Client: My starting design is a 71-residue minibinder: SRHLRILRKLARDFLYYYRYFRRLGDREKARYARFYRKQTRKMVRNYRKHSKKYIRNFVRSQIRNFRAVLA

Its target is protein NATD1 from Neoheterodontei, possibly just one domain of it: MILRRFIRVAQSVVPRSGLLHSETCPCTTMSRKPGVSAKDVVHDTENNEFYIQLNEGGIEGKAYLQYSFIKPDYVDLQHTVVPAEFQNRGIAKVLAQTVFDHFVSKGMSIRPTCSYLQKFYNDNPLPEYQAKVRL

Predicted starting complex, target first:
């Protein structure tokens, strides 16, 4: 295998095979309005994430979606995280919609590796998403 | 820090593969190696902004995705 050189460093870091999934927020009950919208999403291009800063009753948290570039025109949407105190409010859906819309508008291909984002795509198979998603 | 050392090593590994594919005349794979080195060095600059868990996930993703574009 010609790529032996750096495998050793990465394999010592995490014992599980990437089950660091975001907690699923499927909104199986009557959804609460999240109190956030697309305008609250910040795109941090230096750190390859989209995030929402959260504050409710003095409790602070950060919901985020982490991505990486597979190619300059192809992104891997890897992790969606909403703190437990803020779950079941549709915040993950706001992130997902914002991020899919963003990369589609940039003409980029999208790989939704995160299990929540796979579910989001399956539940919302808009033609413009279908045109860009590569599984 | 241990995570900073891991990131710096990863960047050196991508430089190694850049040079390796350049010597083989594989310009496409060399361009990918350079691209992944650039992303890794960006994380080196910003490593203090991120948790150890985030950095570990980044390292794993870089290696997995690099292998995928070379396959």
């Amino acid at each position: 295998m010609i790529l032996r050189r750096f495998i050793r460093v990465a394999q010592s870091v995490v014992p599980r095979s990437g089950l660091l999934h975001s907690e699923t927020c499927p909104c199986t009950t009557m959804s609460r309005k999240p109190g956030v919208s697309a305008k609250d999403v910040v795109h941090d291009t230096e750190n390859n994430e989209f995030y929402i800063q959260l504050n409710e009753g003095g409790i602070e948290g950060k919901a985020y979606l982490q991505y990486s570039f597979i190619k300059p025109d192809y992104v891997d949407l890897q992790h969606t995280v909403v703190p437990a105190e803020f779950q079941n409010r549709g915040i993950a859906k706001v992130l997902a919609q914002t991020v899919f819309d963003h990369f589609v508008s940039k003409g980029m291909s999208i790989r939704p590796t995160c299990s929540y984002l796979q579910k989001f795509y399956n539940d919302n198979p808009l033609p413009e998403y279908q045109a860009k998603v590569r599984l | 820090s241990r995570h900073l050392r891991i990131l710096r090593k990863l960047a050196r590994d991508f430089l190694y593969y850049y040079r390796y594919f350049r010597r083989l005349g594989d310009r496409e794979k060399a361009r990918y190696a350079r691209f992944y080195r650039k992303q890794t060095r960006k994380m080196v600059r910003n490593y203090r902004k991120h948790s150890k868990k985030y950095i570990r996930n980044f390292v794993r993703s870089q290696i997995r995705n690099f292998r995928a574009v070379l396959a």

How does the binder sit?

Consultant: Helices 1 and 3 gather around the target's N-terminal stretch. Binder L10, F14, Y17, I63 and F66 surround target F6, while binder D13 forms a salt bridge with target R5. Helix 2 covers another patch: its Y32, F35, Y36 and Q39 meet target F69 through P72, and its K42, R45 and N46 engage the polar target residues T45 through N47. All structures and binding effects discussed here are inferred by computation, not observed.

Client: What does the change R56->Y in helix 3 do?

Consultant: Computed binding stays level, so the starting design remains the parent, the best so far and the base for each step. Arginine and tyrosine both rest against target V13, suggesting that this contact needs no charge.

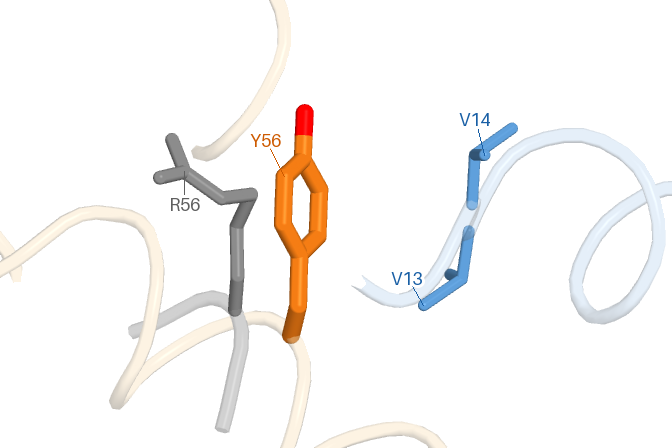
R56->Y beside target V13 and V14, with the old side chain gray, the new one orange and target residues blue. Here and below, any dashes link polar atoms that lie close in one sampled model; only those that persist from model to model count as bonds in the text.

Client: And L70->F, at the end of helix 3?

Consultant: It underperforms in silico. The leucine has no steady target contact, and with phenylalanine the binder cannot be placed reliably, so the contacts leave the loss unexplained.

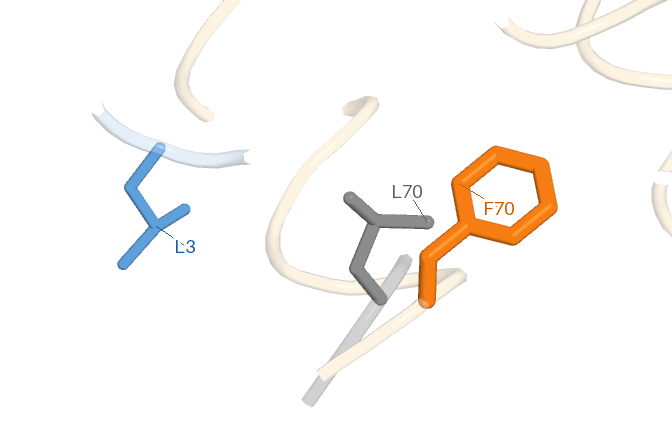
L70->F near target L3.

Client: What about Q39->L in helix 2?

Consultant: That comes out behind in the prediction. Glutamine lies against target F69, whereas leucine leaves the binding arrangement uncertain. Despite the aromatic neighbor, this position may need a polar tip.

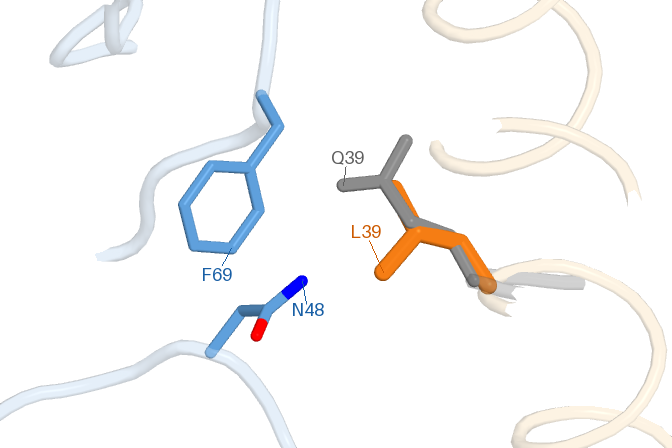
Q39->L with target N48 and F69.

Client: How does K42->Q fare, a turn further along?

Consultant: Computed binding goes down. Lysine hydrogen-bonds to the backbone of target T45 and leans on E46. Glutamine gives no dependable complex, perhaps because it lacks the reach and positive charge that suit this acidic loop.

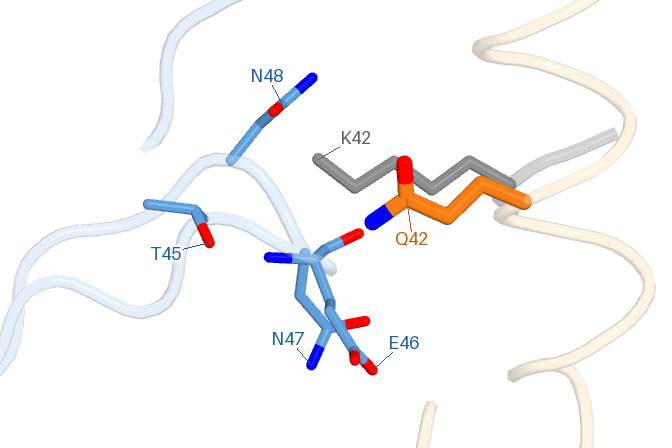
K42->Q beside target T45, E46, N47 and N48.

Client: Suppose the change is L70->Y?

Consultant: It is predicted to diminish binding. A leucine without a steady partner again gives way to a ring, and the placement becomes uncertain. Aromatic bulk may fit this helix end poorly, though no contact shows why.

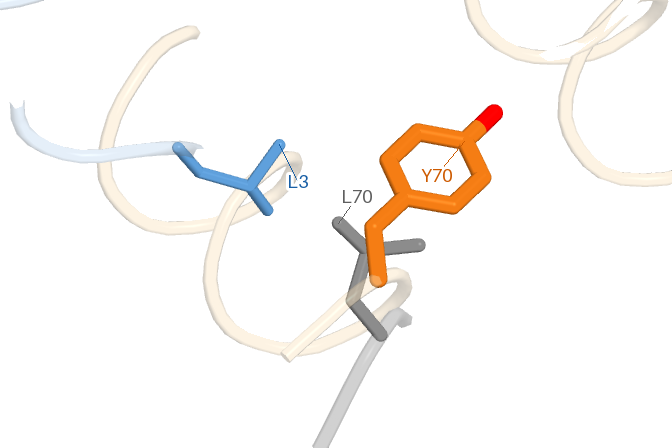
L70->Y near target L3.

Client: What happens with R45->L in helix 2?

Consultant: This step underperforms the parent in silico. Arginine forms a salt bridge with target E46, which leucine cannot do, and no convincing arrangement emerges. The charge pair probably helps locate the helix.

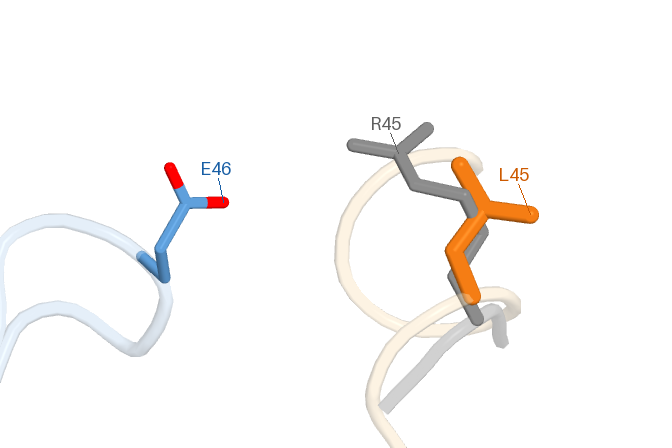
R45->L with target E46.

Client: And K42->R?

Consultant: The prediction is about even, so lysine stays. Arginine still touches target E46 but drops the bond to T45. Binder R45 also loses its salt bridge, and binder N46 its bond to the target E46 backbone. Retaining the charge may explain why arginine is tolerated where glutamine is not.

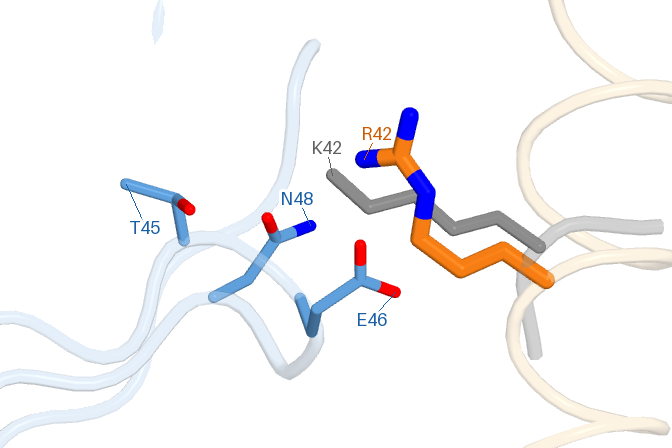
K42->R beside target T45, E46 and N48.

Client: What does Y20->E do in helix 1?

Consultant: Computed binding hardly moves, and the change is not kept. Tyrosine only grazes target I2, and glutamate finds no steady partner. Hydrogen bonds appear from binder Y54 to the target N48 backbone and from binder N57 to target H79, without a net benefit.

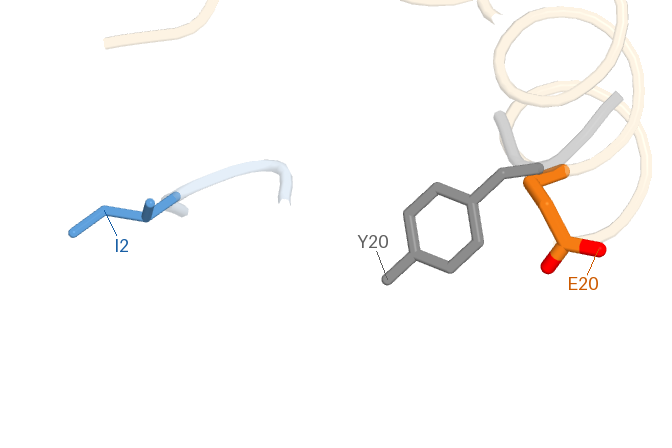
Y20->E near target I2.

Client: How about F35->R in helix 2?

Consultant: It comes out behind in the prediction. Phenylalanine lies across target F69, K71 and P72, while the arginine variant has no reliable placement. Losing the ring and bringing a positive charge near target K71 could both matter.

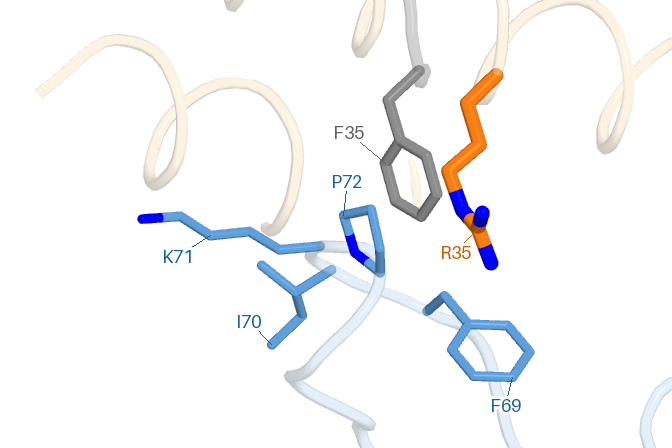
F35->R with target F69, I70, K71 and P72.

Client: And Y54->R in helix 3?

Consultant: Computed binding goes up sharply, and this becomes the parent. Tyrosine simply rests on target Q66. Arginine keeps that contact and hydrogen-bonds to the backbone of target N47, N48 and Y67. Its long side chain ends in hydrogen-bond donors suited to backbone carbonyls, which likely explains the gain.

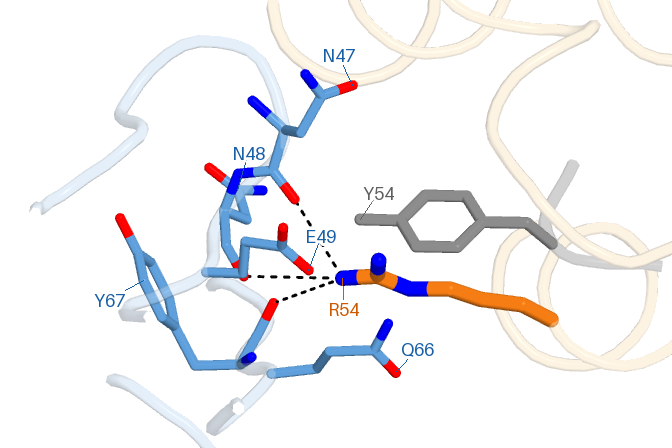
Y54->R among target N47, N48, E49, Q66 and Y67.

Client: On that parent, what does Y36->F do in helix 2?

Consultant: It is predicted to diminish binding. Removing the hydroxyl removes a hydrogen bond to the target I70 backbone, and the ring only brushes F69, I70 and K71. Binder Y32 also loses target K71. New contacts from binder D13 to target R5 and binder V69 to target K71 apparently cannot compensate.

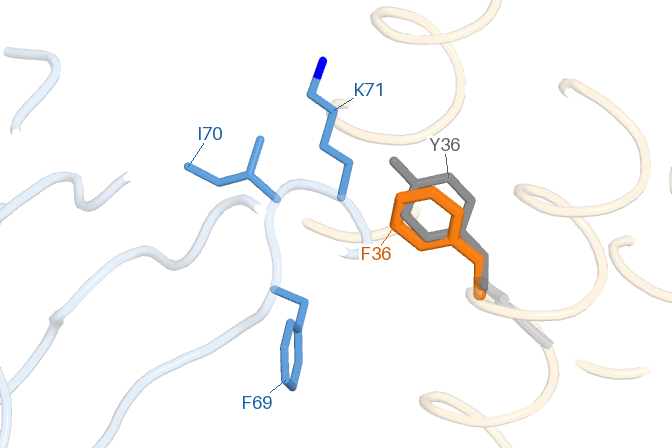
Y36->F beside target F69, I70 and K71.

Client: What about K9->R in helix 1 together with R34->L in helix 2?

Consultant: The pair outperforms the parent in silico, and both carry forward. Binder position 9 gives up its contact with target V9, position 34 has no steady partner either way, and binder D13 gains packing against target R5. These contacts do not clearly explain the gain, and neither change can take the credit alone.

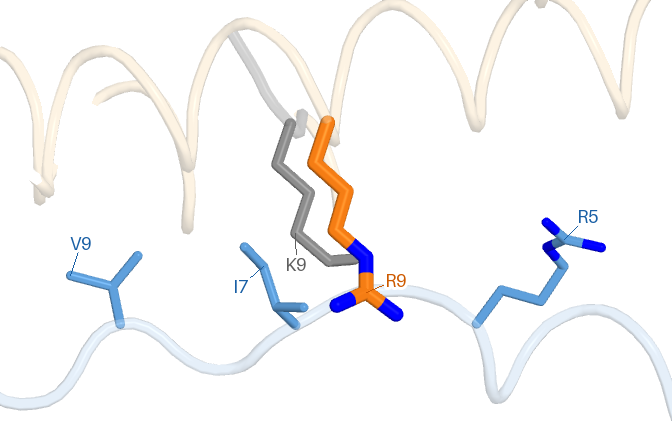
K9->R near target R5, I7 and V9.

Client: And Y32->P in helix 2?

Consultant: It comes out far behind in the prediction. Tyrosine sits against target K71 and P72; with proline, the complex is uncertain. Proline removes that ring and lacks the backbone hydrogen a helix uses, so it may also distort the helix.

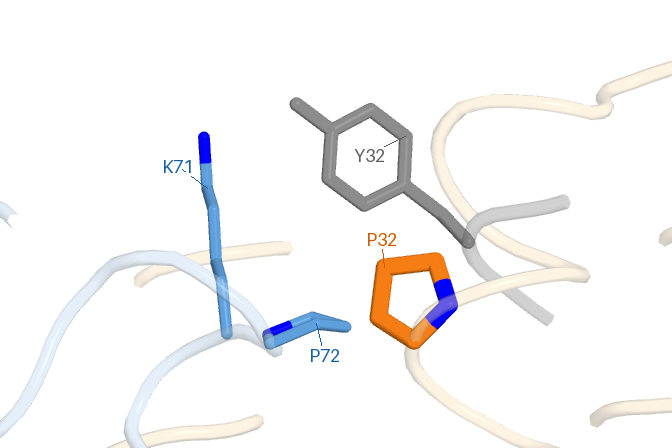
Y32->P with target K71 and P72.

Client: How does Q39->E fare?

Consultant: It is predicted to boost binding and joins the parent. Glutamine by now only skims target N48 and F69, whereas glutamate hydrogen-bonds to N48 and settles against F69. That seems to outweigh losing the salt bridge from binder D13 to target R5 and the bond from binder N46 to the target E46 backbone. Alongside the leucine result, it suggests a preference for a hydrogen-bond acceptor.

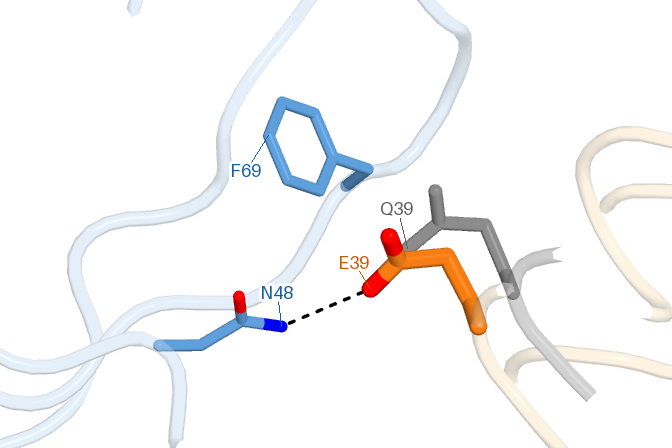
Q39->E with target N48 and F69.

Client: What of R56->S with I63->L, both in helix 3?

Consultant: Computed binding goes down. Serine scarcely reaches target V13, which arginine lies against, while leucine keeps target F6 and adds A10. Shortening position 56 is a plausible cause, but this step does not separate the changes.

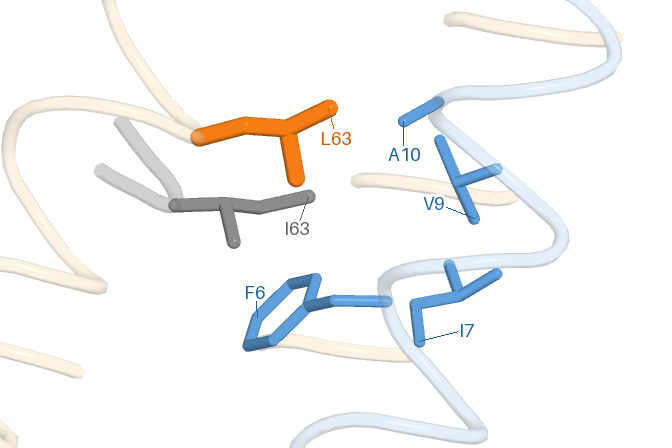
I63->L near target F6, I7, V9 and A10.

Client: And I63->T with L70->M?

Consultant: They tie with the parent in silico and are not kept. Threonine maintains the contact with target F6. Binder L70, which in this parent touches target I2, becomes a methionine touching L3. Binder R60, R67 and V69 pick up target V13, F6 and K71 respectively, so added contacts need not raise computed binding.

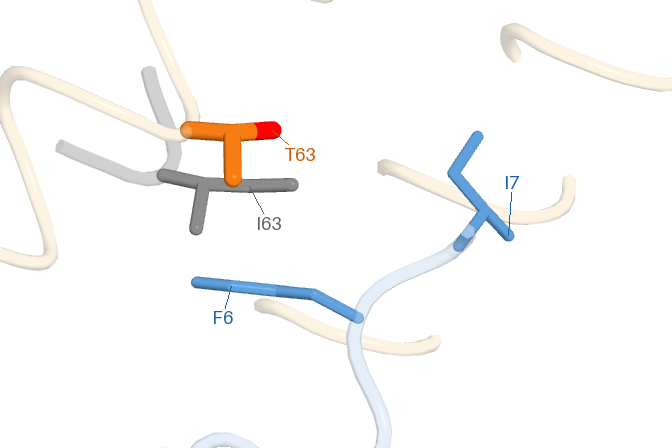
I63->T beside target F6 and I7.

Client: What does Y16->V do in helix 1?

Consultant: Predicted binding is essentially unchanged, and the parent stands. Either side chain rests against target R5, so the ring appears dispensable here.

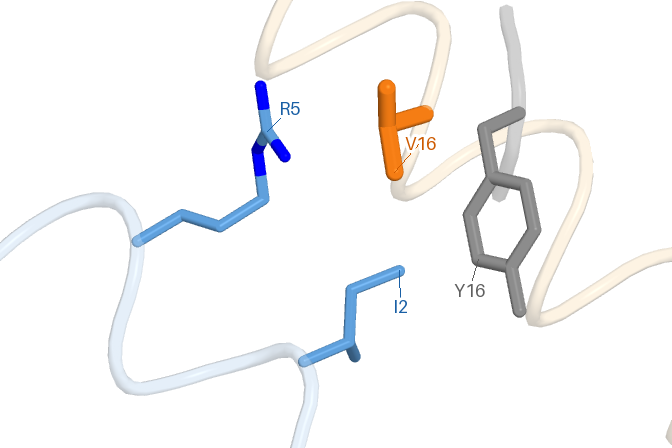
Y16->V with target I2 and R5.

Client: Which design is best overall?

Consultant: The one carrying K9->R, R34->L, Q39->E and Y54->R, which comes out far ahead of the start in the prediction and has a confidently modelled interface: SRHLRILRRLARDFLYYYRYFRRLGDREKARYALFYRKETRKMVRNYRKHSKKRIRNFVRSQIRNFRAVLA

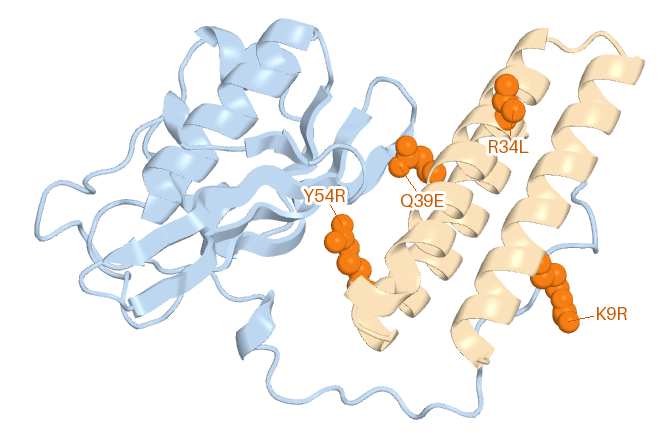
The whole final complex, with the target pale blue, the binder pale orange and side chains that differ from the start as orange spheres.

Client: So what does this target want from a binder?

Consultant: The predictions favor polar side chains that reach the target's backbone and its T45 to N48 stretch. On the binder, that means arginine at 54, which in the final complex bonds to the target Y67 backbone, glutamate at 39 for target N48, and positive charges at 42 and 45 beside target E46. Binder N46 and H50 add hydrogen bonds to the same loop.

Against target F69 through P72, they favor aromatic rings at binder 32 and 35 and a tyrosine hydroxyl at 36. Target F6 stays surrounded by binder L10, F14, Y17, I63 and F66, a largely hydrophobic group in which only 63 is varied. Binder 16 and 20 look more forgiving, while 56 may need enough bulk to reach target V13.

They argue against proline at binder 32, arginine at 35, phenylalanine at 36, leucine at 39, neutral replacements at 42 or 45, and aromatic rings at 70.